The target is an HxlR-type helix-turn-helix protein from Pseudomonadota. Its binding site is mostly helical, mixing hydrophobic and charged side chains, with a few loop residues alongside.

Target sequence: MENKTNDVNMHEEMRRAFNILSGKWKLEIMWLLNQKIYRFGELKKGIPGITQHMLTTKLRELEADGLISRKVYAEVPPRVEYSITAKAKGLEPTMRELTKWWIKHKDTTVINKISVGRPTKQ

Starting antibody Fv: VH: EVQLVQSGAEVKKPGSSVKVSCKASGGGFRYYPTSWVRQAPGQGLEWMGGIYLWLDMANYAQKFQGRVTITADESTSTAYMELSSLRSEDTAVYYCARGNPPPHPFVSWGQGTLVTVSS VL: NFMLTQPHSVSESPGKTVTISCTRSSGSIRSNPVYWYQQRPGSAPTTVIIRYTVRASGVPDRFSGSIDSSSNSASLTISGLKTEDEADYYCQSYDSTGLIWVFGGGTKLTVL

Predicted complex (target, then binder):
């Protein structure tokens, strides 16, 4: 009989949750899709500096994580639409609170930075 | 593309207040900050403040703190800038501008509103 | 907070290249991205450069942005100058919160 694990490593689960949006451009893509349905070209135009390759890669990752839906309409040429999922829409209040927290506290981090002068850009 | 349409030119007396409106079209009003920038004749651009409904925040340049109030009406997608205790040096063109969420300050600009404060 | 310093004016002949500097007074130029705006006489400003180097939609390839950490500055470079490039140019950045914006003093470009 296979043992069903009941071990939930809460720190691993929290890390997995934070990693869902980790990676360049994912927050920008989600921001647009939270507002309306987009086509690929509209997303690319709406995110200055993103390449077509990077947008394609990030959309696949977001779709695999269940944060966006991709819908293909059989037309000539095919019409492809991207939309946010209910799973991802539920993140908006959490992201707002995290942003408010960071804005309030980041000056404390700067003030408390008695650190070796590390560049802000890698 | 978002378009920003501002209220018309105004002539004001010293000591009074002015309230300039900026109506946005094209959606996203709650999710994109609206800033106010002024330009006195022959002078440079000067950021006054902005409002960001998604965060329920309005922020002001230190120079204008206490004299400027920036508000918004989400139902009409309209931002407002009110400048009080007007002086002749407040004569300027006042622009609204809409950015992406921070840190993307300005993508679209209003047409400008001339405010003349006659001494 | 900080200031952004630009030259008051620059001039150059058609077809040549001009560079406009934008120097940050405190904190690193790399801490917060730099933006560039063009304003022709009598007109509202238009966005030219986003986040140091990215051209806004419709901006010609002859406009480019760059950064120099050693001089704590960003630059706007316009190659192949045309008479229609004659305008005022402003750099802009923001503070650590992302909610307070600062403009440079502006640079008048004259195309001789």
């Amino acid at each position: 009989m296979e043992n069903k694990t009941n071990d939930v490593n809460m720190h691993e689960e929290m890390r997995r949750a934070f990693n869902i949006l980790s990676g360049k451009w994912k927050l920008e893509i989600m921001w647009l899709l939270n507002q309306k349905i987009y086509r690929f070209g509209e997303l690319k135009k709406g995110i200055p500096g993103i390449t077509q390759h990077m947008l394609t890669t990030k959309l696949r990752e977001l779709e695999a994580d269940g944060l966006i839906s991709r819908k293909v309409y059989a037309e000539v040429p095919p019409r492809v639409e991207y939309s946010i999922t209910a799973k991802a829409k539920g993140l908006e209040p959490t992201m707002r609170e995290l942003t408010k927290w960071w804005i309030k506290h980041k000056d404390t981090t700067v003030i408390n930075k008695i650190s070796v002068g590390r560049p802000t850009k890698q | 593309e978002v378009q920003l349409v501002q209220s018309g030119a105004e002539v004001k007396k010293p000591g009074s207040s002015v309230k300039v409106s900026c109506k946005a079209s094209g959606g996203g009003f709650r999710y994109y900050p609206t800033s106010w920038v002024r330009q006195a004749p022959g002078q440079g651009l000067e950021w006054m403040g902005g409002i960001y409904l998604w965060l329920d925040m309005a922020n002001y340049a230190q120079k204008f703190q206490g004299r400027v109030t920036i508000t918004a009406d989400e139902s009409t997608s309209t931002a407002y800038m009110e400048l009080s205790s007007l002086r002749s040096e407040d004569t300027a063109v006042y622009y609204c501008a809409r950015g992406n969420p921070p840190p993307h300050p300005f993508v679209s600009w209003g047409q400008g509103t001339l405010v003349t404060v006659s001494s | 907070n900080f200031m952004l310093t630009q030259p008051h004016s620059v001039s150059e002949s058609p077809g040549k290249t001009v560079t406009i500097s934008c120097t940050r007074s405190s904190g690193s130029i790399r801490s917060n991205p730099v933006y560039w705006y063009q304003q022709r006489p009598g007109s509202a400003p238009t966005t030219v450069i986003i986040r140091y180097t990215v051209r806004a939609s419709g901006v010609p390839d002859r406009f480019s942005g760059s950064i120099d950490s050693s001089s704590n500055s960003a630059s706007l470079t316009i190659s192949g100058l045309k008479t229609e490039d004659e305008a005022d140019y402003y750099c802009q950045s923001y503070d650590s919160t992302g909610l307070i914006w600062v403009f440079g003093g502006g640079t008048k470009l004259t195309v001789l």

All structures here are predicted, and every binding outcome is computed from them rather than measured. Antibody residues carry H: or L: for the heavy or light chain, each numbered sequentially, and unprefixed residues belong to the target. Each round mutates the best design so far, and only mutations that raise the rank are carried forward.

Round 1: what does H:W54Y + L:T97L do?

Result: It is predicted to impair binding. H:Trp54, in CDR-H2, lies against Trp31, Glu92, Met95, Arg96 and Thr99. Tyrosine loses Met95, Thr99 and a hydrogen bond to Glu92. The smaller ring probably costs more than L:Leu97 gains against Trp102, Ile103 and Lys106.

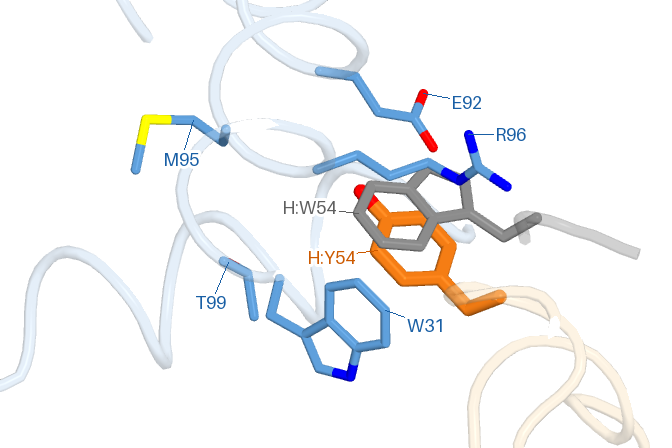
H:W54Y beside Trp31, Glu92, Met95, Arg96 and Thr99, with the old side chain gray, the new one orange and the target's residues blue. The close-ups each come from a single predicted structure, whose polar contacts are dashed; a bond that most other predictions lack is treated as absent in the text.

Round 2: how does L:R30G + L:V54E fare?

Result: The rank is about the same. Neither residue at L:30 holds a contact. In CDR-L2, glutamate gives up most of valine's packing against Pro48 and Gly49, suggesting that this loop contact is dispensable.

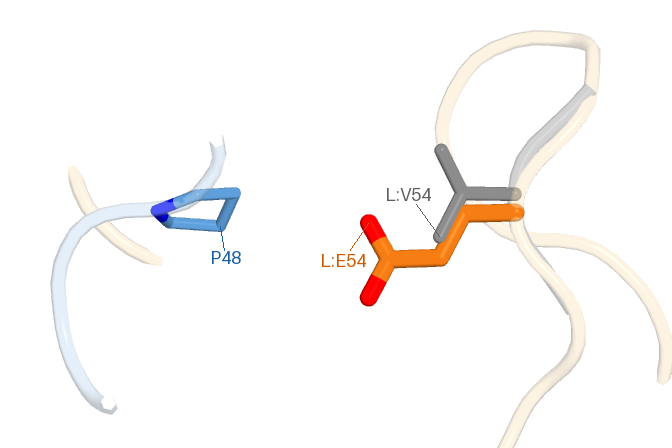
L:V54E near Pro48, with the old binder overlaid on the new pose.

Round 3: what about H:Y52F + L:I50M?

Result: It ranks higher and becomes the best design so far. H:Tyr52 only grazes Trp31, whereas phenylalanine rests against it, perhaps fitting closer without the hydroxyl. The framework mutation L:I50M loses contact with Pro48 as the pose shifts. Either mutation could be responsible.

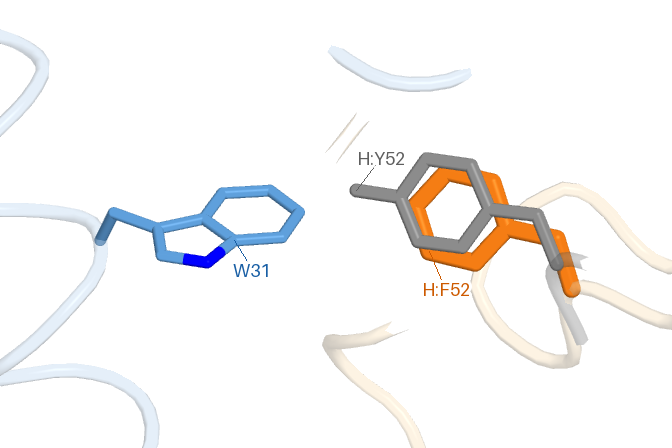
H:Y52F beside Trp31.

Round 4: does H:R30Y + H:Y32W change anything?

Result: Predicted binding holds steady. In CDR-H1, removing H:Arg30 sacrifices a salt bridge to Glu92 but also takes a positive charge away from Arg96, effects that may cancel. H:Trp32 touches and hydrogen-bonds to Gln35, just as tyrosine does.

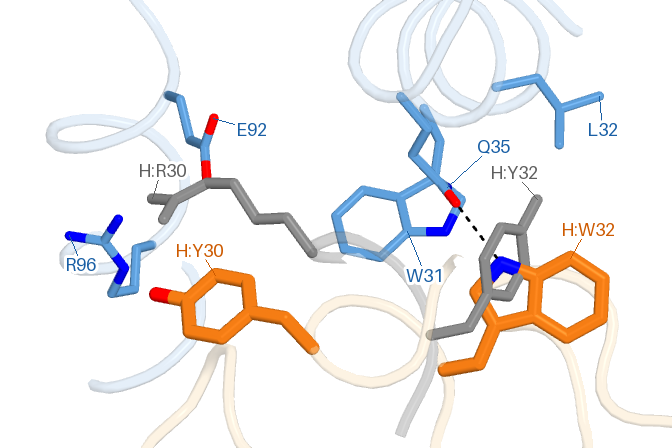
H:R30Y + H:Y32W with Trp31, Leu32, Gln35, Glu92 and Arg96.

Round 5: where does H:Y32S + L:S96R land?

Result: It ranks about level. H:Ser32 lets go of Gln35. In CDR-L3, arginine replaces serine's hydrogen bond to Asp107 with a salt bridge and also reaches Ile111. A gain on one chain may offset a loss on the other.

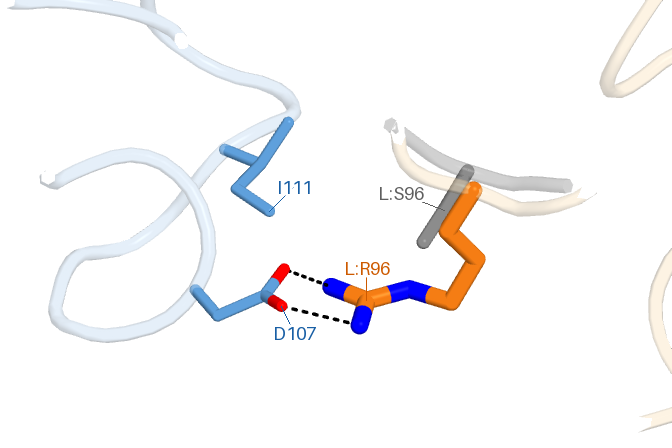
L:S96R near Asp107 and Ile111, with the old binder overlaid on the new pose.

Round 6: what follows from H:G28T + H:Y31N?

Result: The design ranks lower. Position H:28 only brushes Gln35 either way. H:Tyr31 covers Trp31, Asn34 and Gln35, while asparagine loses Asn34, though it adds a backbone hydrogen bond with Trp31. The missing aromatic surface is a plausible cause.

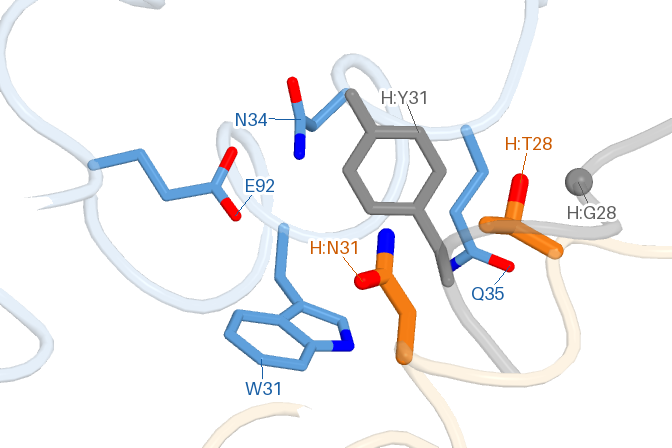
H:G28T + H:Y31N with Trp31, Asn34, Gln35 and Glu92.

Round 7: what does H:W54V do alone?

Result: It is predicted to impair binding severely. The complex cannot be modelled reliably, so valine's contacts are unknown. A short, branched side chain presumably cannot span Trp31 and the Glu92 helix as tryptophan does.

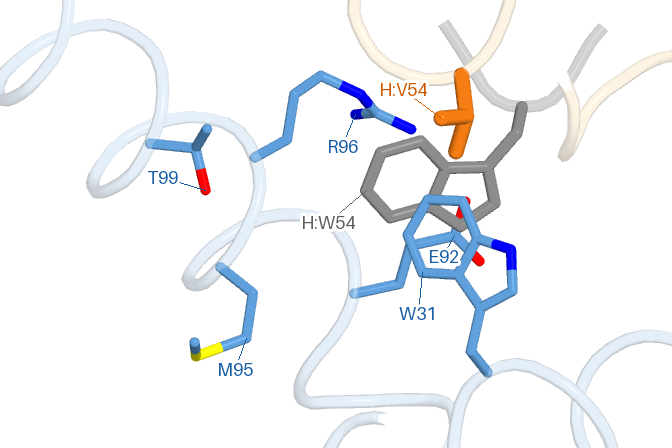
H:W54V with Trp31, Glu92, Met95, Arg96 and Thr99.

Round 8: how about H:Y32Q?

Result: This mutation is predicted to improve binding and is kept. Glutamine gives up tyrosine's packing but retains the hydrogen bond to Gln35. In the shifted pose, H:Tyr31 meets Glu92, and both its backbone and H:Asn100 hydrogen-bond to Trp31. Glutamine may offer the reach that serine lacks while leaving its neighbours more room than a ring does.

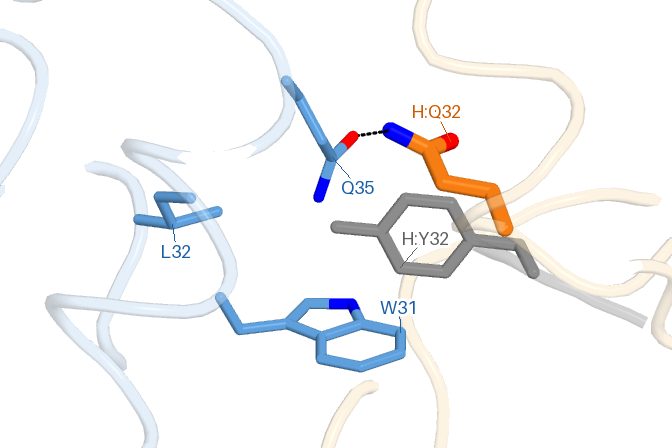
H:Y32Q near Trp31, Leu32 and Gln35.

Round 9: what happens with H:L55W + H:H104E?

Result: It ranks lower. H:Leu55 touches Thr99, and tryptophan adds Lys100, Ile103 and hydrogen bonds. In CDR-H3, however, glutamate loses histidine's contact with Pro48. The antibody also adopts a different pose, so the cost is hard to assign to either mutation.

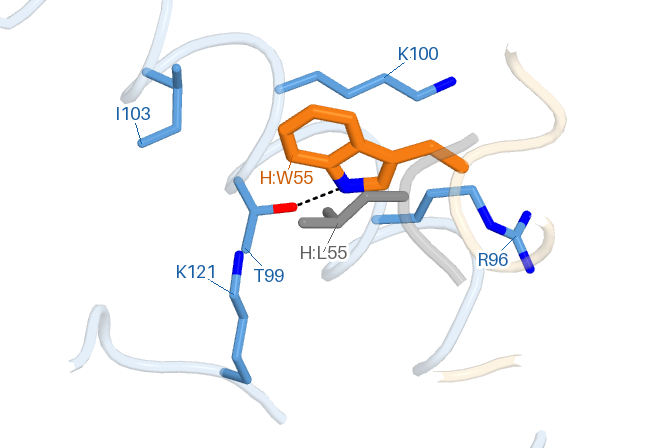
H:L55W with Arg96, Thr99, Lys100 and Ile103.

Round 10: how does H:Y31F + L:R51L compare?

Result: Predicted binding is essentially unchanged. H:Phe31 keeps all of tyrosine's packing, losing only the hydrogen bond to Glu92, and L:Leu51 sits against Pro48 as arginine does. Together with round 6, this suggests that the ring at H:31 matters more than its hydroxyl.

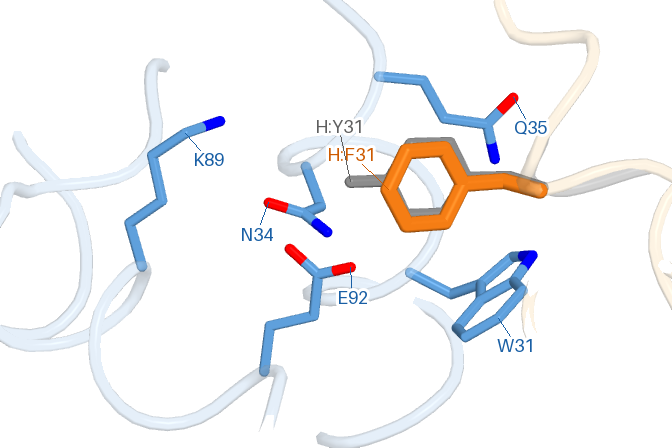
H:Y31F with Trp31, Asn34, Gln35 and Glu92.

Round 11: what comes of H:P103I + L:A56P?

Result: The pair ranks higher and is carried forward. H:Pro103 has no stable contact, whereas isoleucine reaches Glu28 and Leu32. Its neighbour H:Pro102 settles against Leu27 and Trp31, while H:Pro101 leaves Trp31 and H:Tyr31 loses some contacts. Position L:56 stays off the target, so better hydrophobic packing by CDR-H3 is the likely explanation, though neither mutation is tested alone.

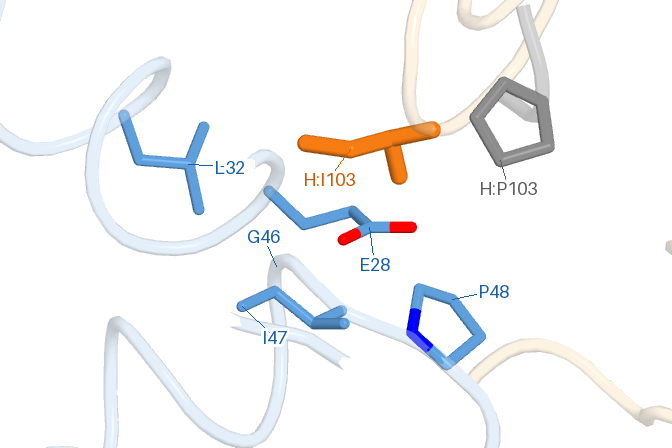
H:P103I with Glu28, Leu32 and Gly46 to Pro48, the old binder overlaid on the new pose.

Round 12: what is the effect of H:L55V + H:I103Y?

Result: It is predicted to impair binding. H:Val55 keeps Thr99 and adds Lys100. H:Tyr103 trades Glu28 and Leu32 for Lys45, Gly46 and Pro48, while H:Pro102 loses Leu27 and Trp31 and H:Asn100 loses its bond to Trp31. The ring may be too bulky for isoleucine's niche.

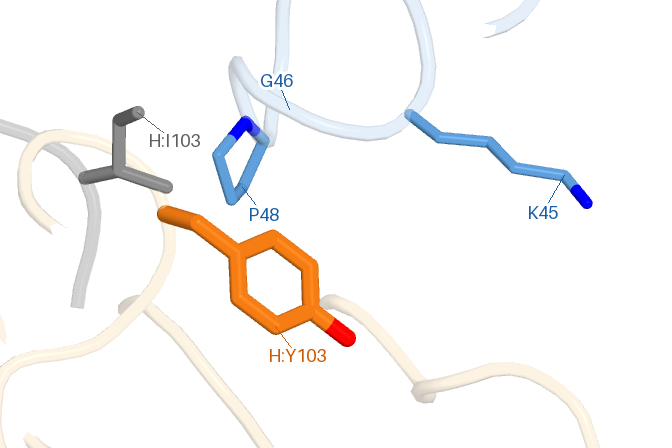
H:I103Y near Lys45, Gly46 and Pro48, with the old binder overlaid on the new pose.

Round 13: where does H:A58L + L:R51S rank?

Result: It comes out about even. Neither residue at H:58 engages the target. Serine drops L:Arg51's hydrogen bond to the Pro48 backbone, and H:Met57 slips off Ile103, so neither contact appears essential.

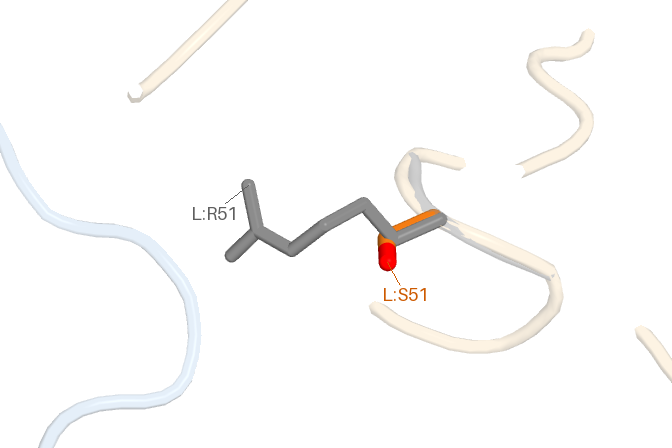
L:R51S, with the old binder overlaid on the new pose and no target residue close enough to draw.

Round 14: and H:A58N by itself?

Result: The rank barely moves. Like alanine and leucine, asparagine finds no lasting partner from this CDR-H2 position, which probably explains the tolerance.

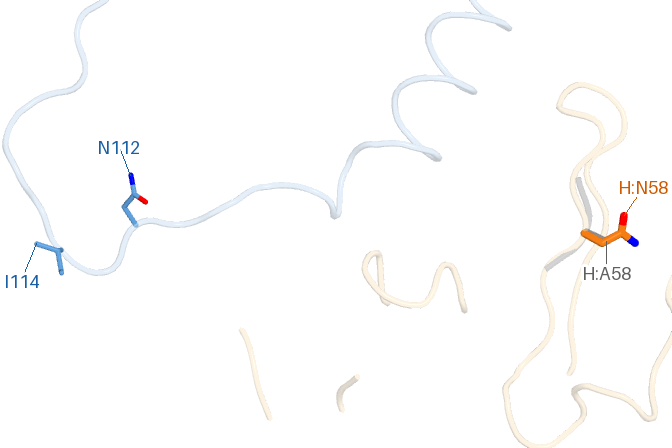
H:A58N with Asn112 and Ile114.

Round 15: how does H:W54Q + L:S96E perform?

Result: It ranks far lower. H:Gln54 still hydrogen-bonds to Glu92 but has none of tryptophan's packing, and L:Glu96 loses serine's backbone hydrogen bond with Lys106. A new salt bridge from H:Asp56 to Lys100 does not compensate. Polar contact alone seems insufficient at H:54.

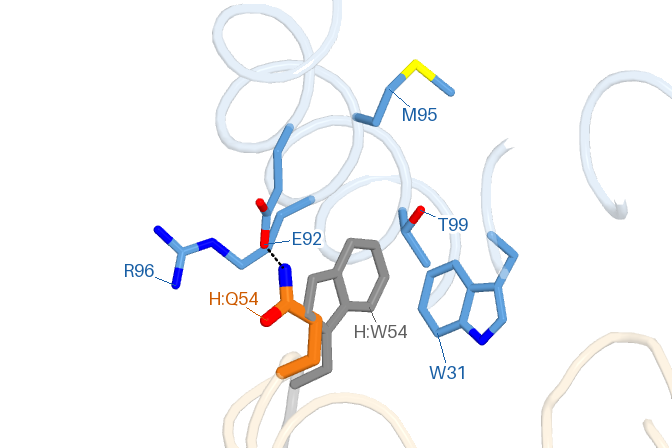
H:W54Q with Trp31, Glu92, Met95, Arg96 and Thr99.

Round 16: what does H:W54R + L:T97K bring?

Result: It is predicted to impair binding sharply. H:Arg54 forms a salt bridge with Glu92 and still touches Trp31, but loses the packing along Glu92, Met95, Arg96 and Thr99. Position L:97 only skims Lys106 and Asp107 before and after. Charge pairing is apparently no substitute for tryptophan's broad ring.

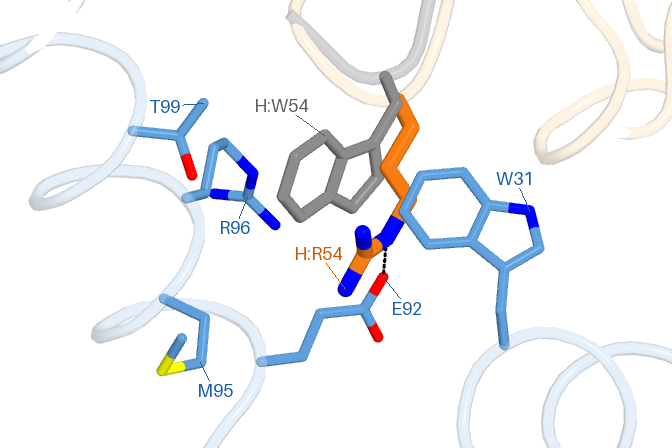
H:W54R with Trp31, Glu92, Met95, Arg96 and Thr99.

The best design overall comes from round 11 and carries H:Y32Q + H:Y52F + H:P103I + L:I50M + L:A56P. It ranks far higher than the start, and its interface is predicted with confidence.

Its sequence: VH: EVQLVQSGAEVKKPGSSVKVSCKASGGGFRYQPTSWVRQAPGQGLEWMGGIFLWLDMANYAQKFQGRVTITADESTSTAYMELSSLRSEDTAVYYCARGNPPIHPFVSWGQGTLVTVSS VL: NFMLTQPHSVSESPGKTVTISCTRSSGSIRSNPVYWYQQRPGSAPTTVIMRYTVRPSGVPDRFSGSIDSSSNSASLTISGLKTEDEADYYCQSYDSTGLIWVFGGGTKLTVL

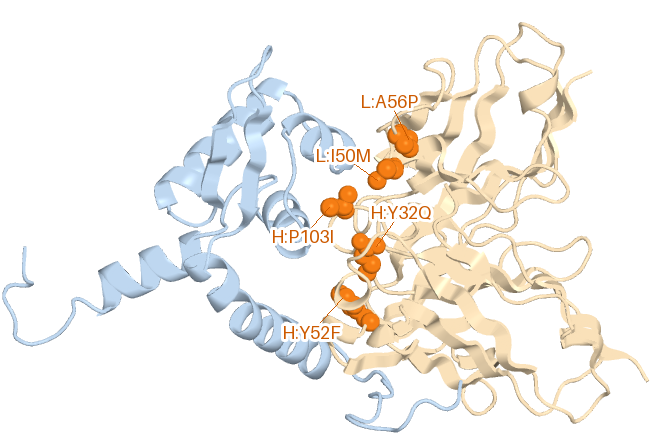
The final complex, with the target pale blue, the antibody pale orange and the mutated side chains as orange spheres.

What does this target want from a binder? Above all, the predictions favor tryptophan at H:54, where one large ring system bridges Trp31 and the helix from Glu92 to Thr99 while donating a hydrogen bond. They also favor nonpolar surface around Trp31: an aromatic ring at H:31, phenylalanine at H:52, and H:Pro102 beside an isoleucine at H:103 that reaches Leu32, although the evidence for these comes from paired mutations. At H:32 they favor glutamine, a slim polar partner for Gln35.

Position H:58 and the light-chain contacts with Pro48 look tolerant. The changes to avoid are replacing H:Trp54, even with a residue that pairs with Glu92, and probably also removing the ring at H:31 or adding one at H:103.